The starting design was a nanobody modelled against dynein light chain from flowering plants (Mesangiospermae), with its CDR2 and CDR3 loops straddling a target helix. Every structure and every effect on binding described here was computed, and none was measured.

Target sequence: MLEGKALIDDTDMPLKMQIQAMASASQALDLYDVLDCKSIAAHIKKDFDTRYGNGWQCVVGSNFGCFFTHTKGSFIYFTLETLNFLIFKGASSPPSSP

Starting nanobody: EVQLLESGGGEVQPGGSLRLSCAASGSSIGGALMSWYRQAPGKQREWVSTIFGKDVTMYAESVKGRFTISRDNAKNTLYLQMSSLRAEDTAVYYCARLELPTRPGEPATDYWGQGTLVTVKP

Residues are numbered sequentially along each chain, without an antibody numbering scheme. The binder's Leu33, Thr50, Phe52 and Met58 gathered around Ile19 of the target helix, while framework Trp47 rested on target Leu15. CDR3 met target Lys16, which formed a salt bridge with binder Asp110, and reached on to target Arg51 and Tyr52. Each variant was made from the template, meaning the best design up to that point.

The first variant put tyrosine in place of Leu100 and phenylalanine in place of Arg103, both in CDR3. The leucine had lain against target Lys16 and Gln20, while the arginine only grazed target Thr50 and Arg51. The pair scored far below the template and was dropped. No reliable pose emerged, and neither substitution could be singled out.

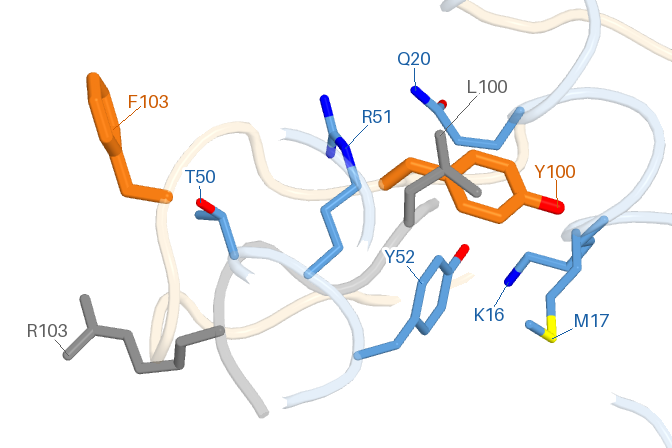
Tyr100 and Phe103 overlaid on the template's pose near target Lys16, Gln20, Thr50 and Arg51, with old side chains gray, new ones orange and target residues blue. The close-ups each come from a single predicted structure, whose polar contacts are dashed; the text follows the consensus of the predictions, so the two can differ.

Next came tyrosine in place of Phe52 in CDR2 and tryptophan in place of Leu98 in CDR3. The phenylalanine had covered target Ile19, Met22 and Ala23, and the leucine had touched target Lys16. This variant was predicted to bind far worse and could not be placed with confidence. Both substitutions added bulk, so crowding against the helix was one possible cause.

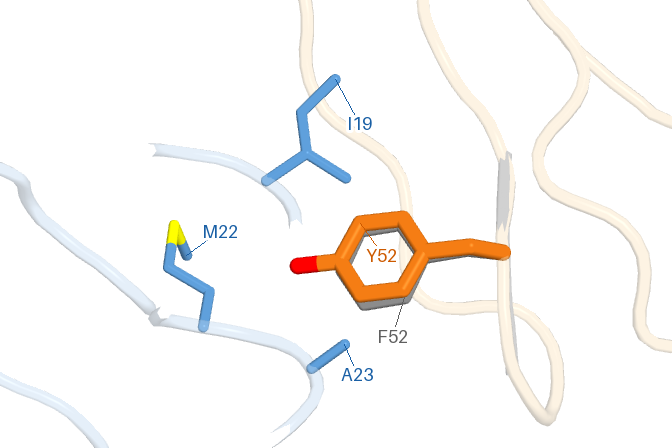
Tyrosine in place of Phe52, overlaid on the template's pose beside target Ile19, Met22 and Ala23.

Tryptophan in place of Met58 in CDR2 was paired with serine in place of Pro101 in CDR3. The methionine had contacted target Ile19 and Met22; the proline had leaned on target Tyr52 and made a backbone hydrogen bond to target Arg51. The variant scored far below the template, with no dependable pose. An oversized ring or a loosened loop could each have contributed.

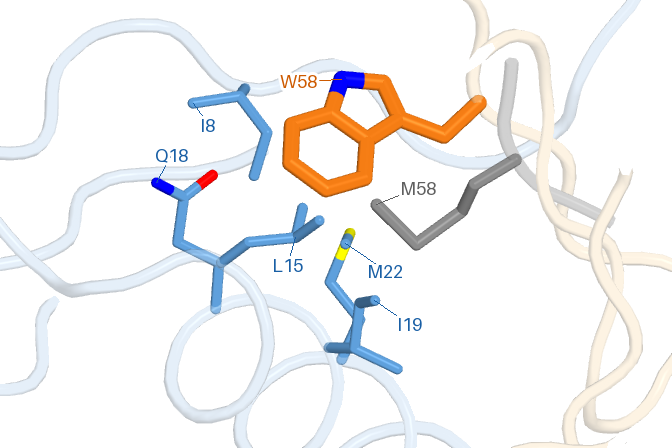
Tryptophan in place of Met58, with target Leu15, Gln18, Ile19 and Met22.

Leucine in place of Arg103 was tried alone, at a position that had only brushed target Thr50 and Arg51. It was predicted to bind worse, and the template stayed. Its placement was uncertain, and the arginine's faint contacts did not explain the decline.

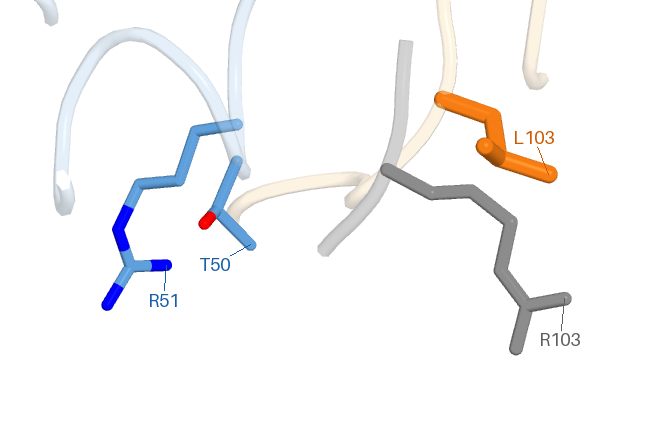
Leucine in place of Arg103, overlaid on the template's pose near target Thr50 and Arg51.

Aspartate in place of Glu99 shortened a CDR3 residue that had formed a backbone hydrogen bond with target Lys16. Although the charge was unchanged, the variant scored far below the template. It yielded no trustworthy pose. Aspartate has different backbone preferences from glutamate and may have disturbed the loop's shape.

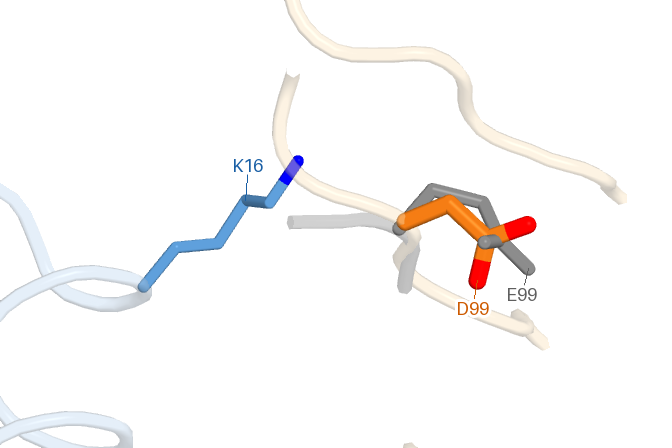
Aspartate in place of Glu99, overlaid on the template's pose beside target Lys16.

Another variant combined leucine in place of Phe52 with tyrosine in place of Arg103. The ring had sat on target Ile19, Met22 and Ala23, and the arginine at the fringe of target Thr50 and Arg51. The pair was predicted to bind better and became the template. Leu52 kept target Met22 and Ala23, while Tyr103 remained peripheral. Binder Lys54 reached target Asp30, binder Tyr59 met target Lys5, and binder Thr57 made a main-chain hydrogen bond with target Ala6. Binder Leu98 and Pro104 lost target Lys16 and Gly53, respectively. The smaller leucine may have let CDR2 settle closer, though its effect was not isolated.

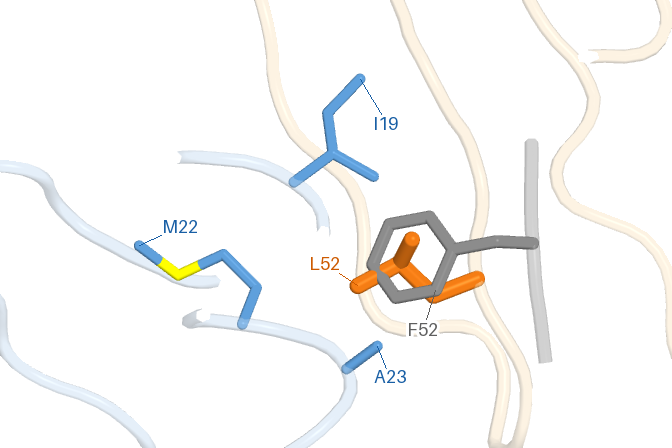
Leucine in place of Phe52, with target Ile19, Met22 and Ala23.

Histidine in place of the binder's Thr50 altered a CDR2 residue that had pressed against target Ile19. This scored far below the new template, and no convincing pose was found. The larger, polar ring probably fitted poorly so close to the isoleucine.

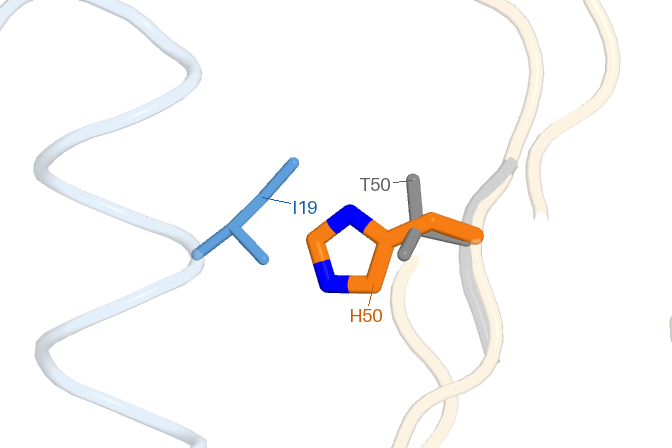
Histidine in place of binder Thr50, overlaid on the template's pose beside target Ile19.

In CDR3, arginine in place of Thr102 added a charge where the binder had just skimmed target Thr50 and Arg51. The variant scored about level with the template and was not kept. Arg102 made equally little contact, which may explain why it was tolerated. Binder Tyr59 slipped from target Lys5, and binder Pro101 from target Tyr52, at no evident net cost.

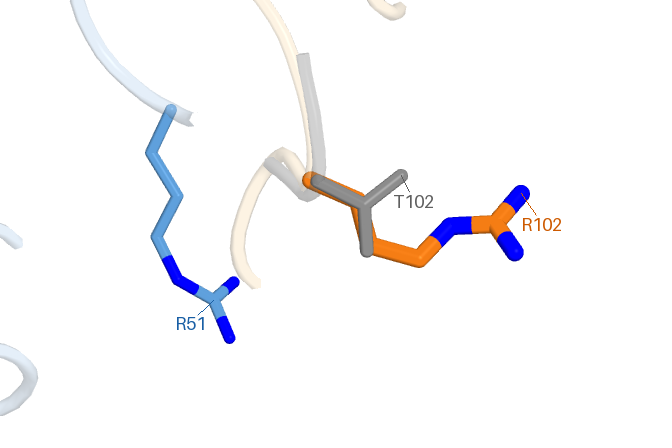
Arginine in place of Thr102, with target Arg51.

Two CDR2 neighbours then changed together, with arginine in place of Lys54 and asparagine in place of Asp55. The lysine had formed a salt bridge with target Asp30, and the aspartate had scarcely reached target Gly4. Predicted to bind better, this variant became the template. Arg54 bridged to both Asp30 and Glu81 of the target and lay along its Ser26 and Leu29, while Asn55 stayed marginal. Binder Gly53 gained a backbone hydrogen bond to target Ser26, although binder Thr57, Tyr59 and Glu99 lost their links to target Ala6, Lys5 and Lys16. Arginine's broad charged group plausibly suited this acidic patch, but removing the adjacent negative charge may also have helped.

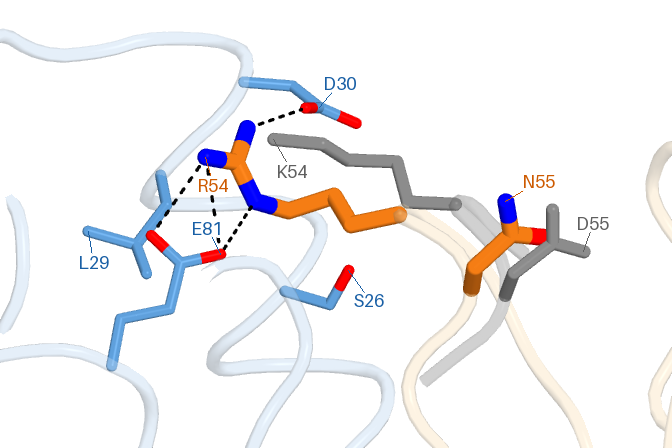
Arginine in place of Lys54 and asparagine in place of Asp55, with target Ser26, Leu29, Asp30 and Glu81.

The following variant carried tyrosine in place of Val56 in CDR2 and tyrosine in place of Thr102. The valine had touched target Gly4 and Leu80, while the threonine hovered by target Thr50 and Arg51. It scored far below the template. Yet Tyr56 contacted target Ala6, Ser26 and Leu80 and hydrogen-bonded to target Glu81, and Tyr102 settled onto target Thr50 and Arg51. These added contacts did not account for the result, a reminder that more contact need not mean a better fit.

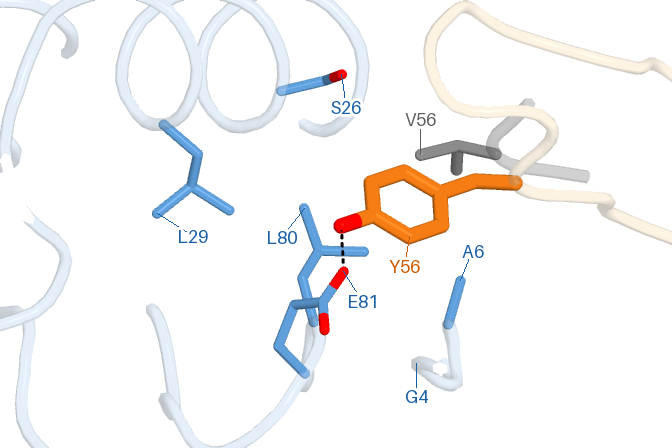
Tyrosine in place of Val56, with target Gly4, Ala6, Ser26, Leu80 and Glu81.

Glutamine in place of the binder's Gly53 was tested with tryptophan in place of Asp110. The glycine's backbone had bonded to target Ser26, and the aspartate had paired with target Lys16. The variant was predicted to bind far worse, and its pose was unresolved. Tryptophan cannot form the salt bridge, and glutamine may have strained the CDR2 turn; either could have been responsible.

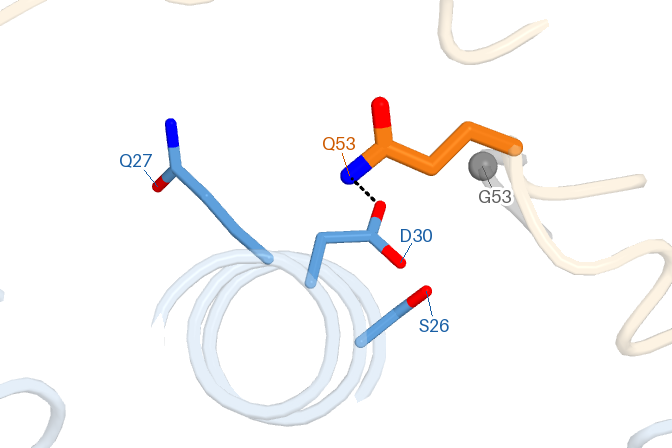
Glutamine in place of binder Gly53, with target Ser26, Gln27 and Asp30.

Serine in place of the binder's Thr50 removed a single methyl group from a residue resting on target Ile19. This scored far below the template. Ser50 hardly reached the isoleucine, binder Met58 and Pro104 lost target Gln18 and Tyr52, and the salt bridge from binder Asp110 to target Lys16 disappeared. Taken with the histidine result, this suggested a space closely matched to threonine's size and branching.

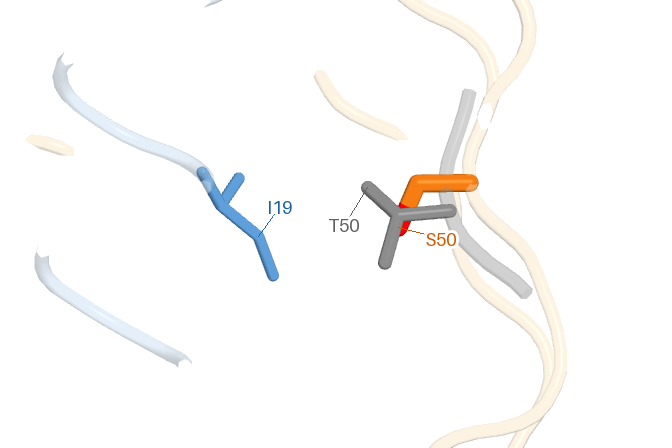
Serine in place of binder Thr50, with target Ile19.

Serine in place of the binder's Gly53 came with histidine in place of Leu100. The glycine had supplied the backbone bond to target Ser26, and the leucine had lain on target Lys16 and Gln20. The combination was predicted to bind far worse. Ser53 kept that bond and added hydrogen bonds to target Ser26 and Asp30, while His100 bonded to target Gln20 but left Lys16. Binder Trp47 replaced binder Thr50 against target Ile19, and contacts from binder Met58 to target Gln18 and binder Pro104 to target Arg51 vanished. The new polar bonds, which compete with water, perhaps could not repay the lost packing.

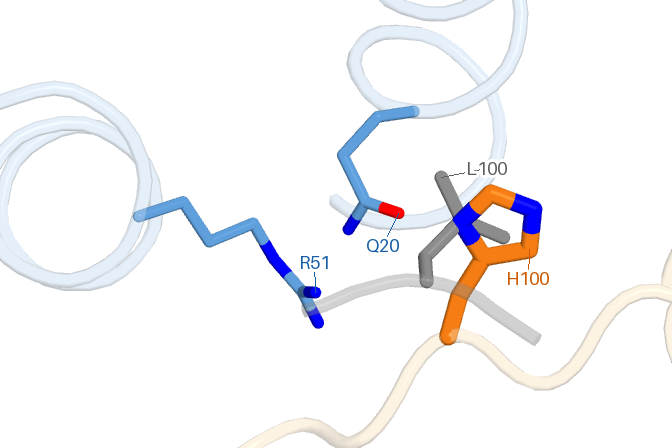
Histidine in place of Leu100 near target Gln20 and Arg51, with the template overlaid on the variant's pose.

In CDR1, isoleucine in place of Leu33 moved the branch point of a side chain touching target Ile19. The variant scored above the template and replaced it. Ile33 touched the same residue, so the contacts did not explain the gain, though a snugger match of shapes was plausible.

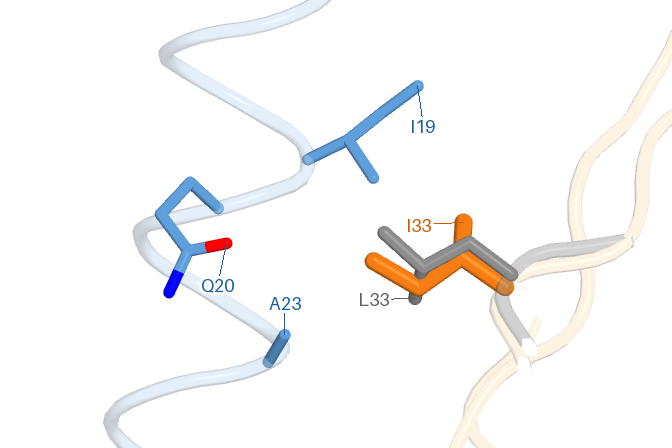
Isoleucine in place of Leu33, with target Ile19, Gln20 and Ala23.

Methionine in place of Leu100 changed a residue that by then contacted target Lys16, Ile19 and Gln20. It was predicted to bind better and was carried forward. Met100 kept those partners, and binder Glu99 regained its backbone hydrogen bond to target Lys16. A flexible, unbranched chain may have followed the helix surface more easily than leucine or the rings tried here in paired substitutions.

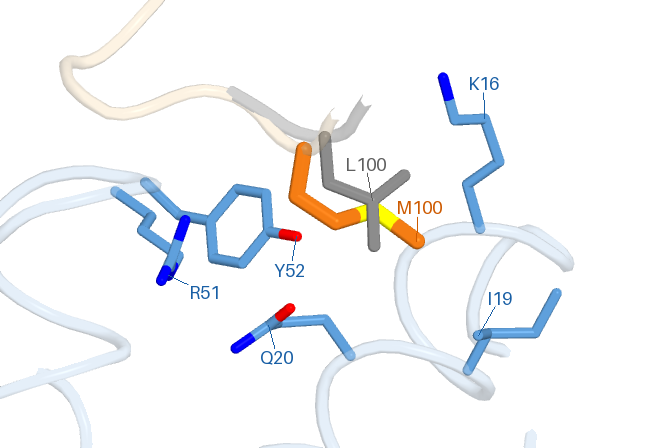
Methionine in place of Leu100, with target Lys16, Ile19, Gln20, Arg51 and Tyr52.

Leucine in place of Met58 was then joined by tyrosine in place of Pro101. The methionine had spanned target Gln18, Ile19 and Met22, and the proline had engaged target Arg51 and Tyr52. The variant scored far below the template. Leu58 retained only target Met22, and Tyr101 kept the backbone bond to target Arg51 but left Tyr52. Binder Pro104 lost both of those target residues, and binder Glu99 lost its bond to target Lys16. Thinner packing in either loop was a likely cause.

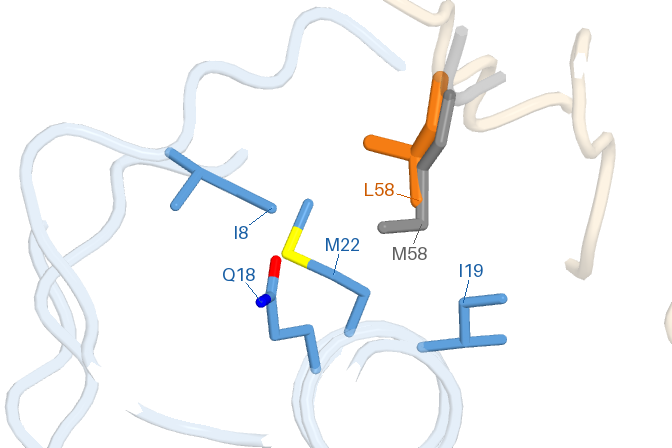
Leucine in place of Met58, with target Ile8, Gln18, Ile19 and Met22.

Tyrosine in place of Met58, on its own, put a ring where the methionine had stretched across target Gln18, Ile19 and Met22. It was predicted to bind far worse. Tyr58 touched target Ala6 and Met22, and binder Thr57 gained a main-chain hydrogen bond with target Gly4. The rigid ring apparently could not reproduce methionine's fit against target Gln18 and Ile19.

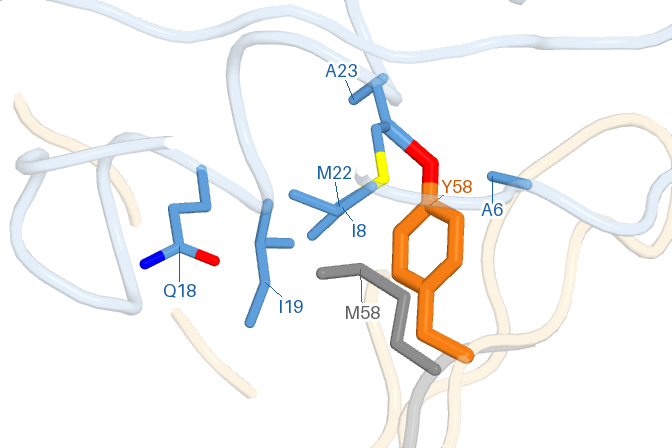
Tyrosine in place of Met58, with target Ala6, Gln18, Ile19 and Met22.

Serine in place of Asn55 trimmed a CDR2 residue in glancing contact with target Gly4. It was predicted to bind about as well as the template, which was retained. Ser55 remained at the edge of the interface, probably why the change mattered little, although binder Met58 lost touch with target Gln18.

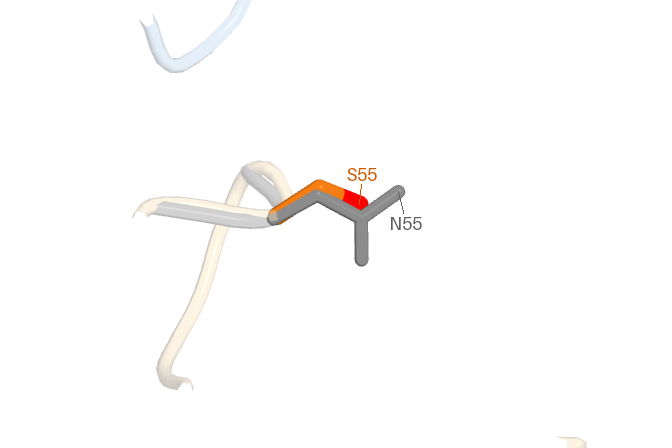
Serine in place of Asn55, with no target residue near enough to be drawn.

The best design overall differed from the start by Ile33, Leu52, Arg54, Asn55, Met100 and Tyr103. It was predicted to bind far better than the starting nanobody, and its interface was modelled with confidence.

Final nanobody: EVQLLESGGGEVQPGGSLRLSCAASGSSIGGAIMSWYRQAPGKQREWVSTILGRNVTMYAESVKGRFTISRDNAKNTLYLQMSSLRAEDTAVYYCARLEMPTYPGEPATDYWGQGTLVTVKP

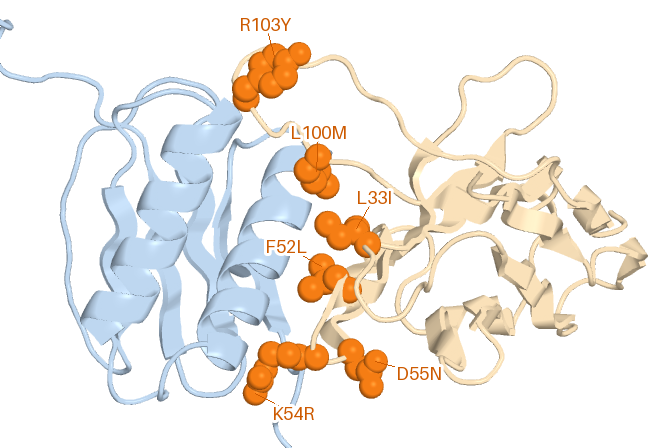
The whole final complex, with the target pale blue, the binder pale orange and the side chains that differ from the start as orange spheres.

The predictions favored closely fitted, mostly nonpolar side chains around target Ile19, Met22 and Ala23. On the binder, that meant isoleucine at 33, threonine at 50 and flexible methionines at 58 and 100, each supported by a single substitution, along with leucine at 52, which arrived in a pair. Complementary charges flanked this core, with binder Arg54 facing target Asp30 and Glu81 and binder Asp110 facing target Lys16. The best design also held backbone hydrogen bonds from binder Gly53, Glu99 and Pro101 to target Ser26, Lys16 and Arg51, respectively. Its Trp47 covered target Leu15, and its Pro101 and Pro104 lay on target Tyr52.

The predictions disfavored new rings in the core, a smaller side chain at binder position 50 and a shorter acid at 99. Variants that replaced binder Gly53, Val56, Leu98, Pro101 or Asp110 also scored far below their templates, though always alongside another substitution. Peripheral positions 55 and 102 allowed some latitude. Across the series, extra hydrogen bonds did not rescue predicted binding when packing on the target helix was lost.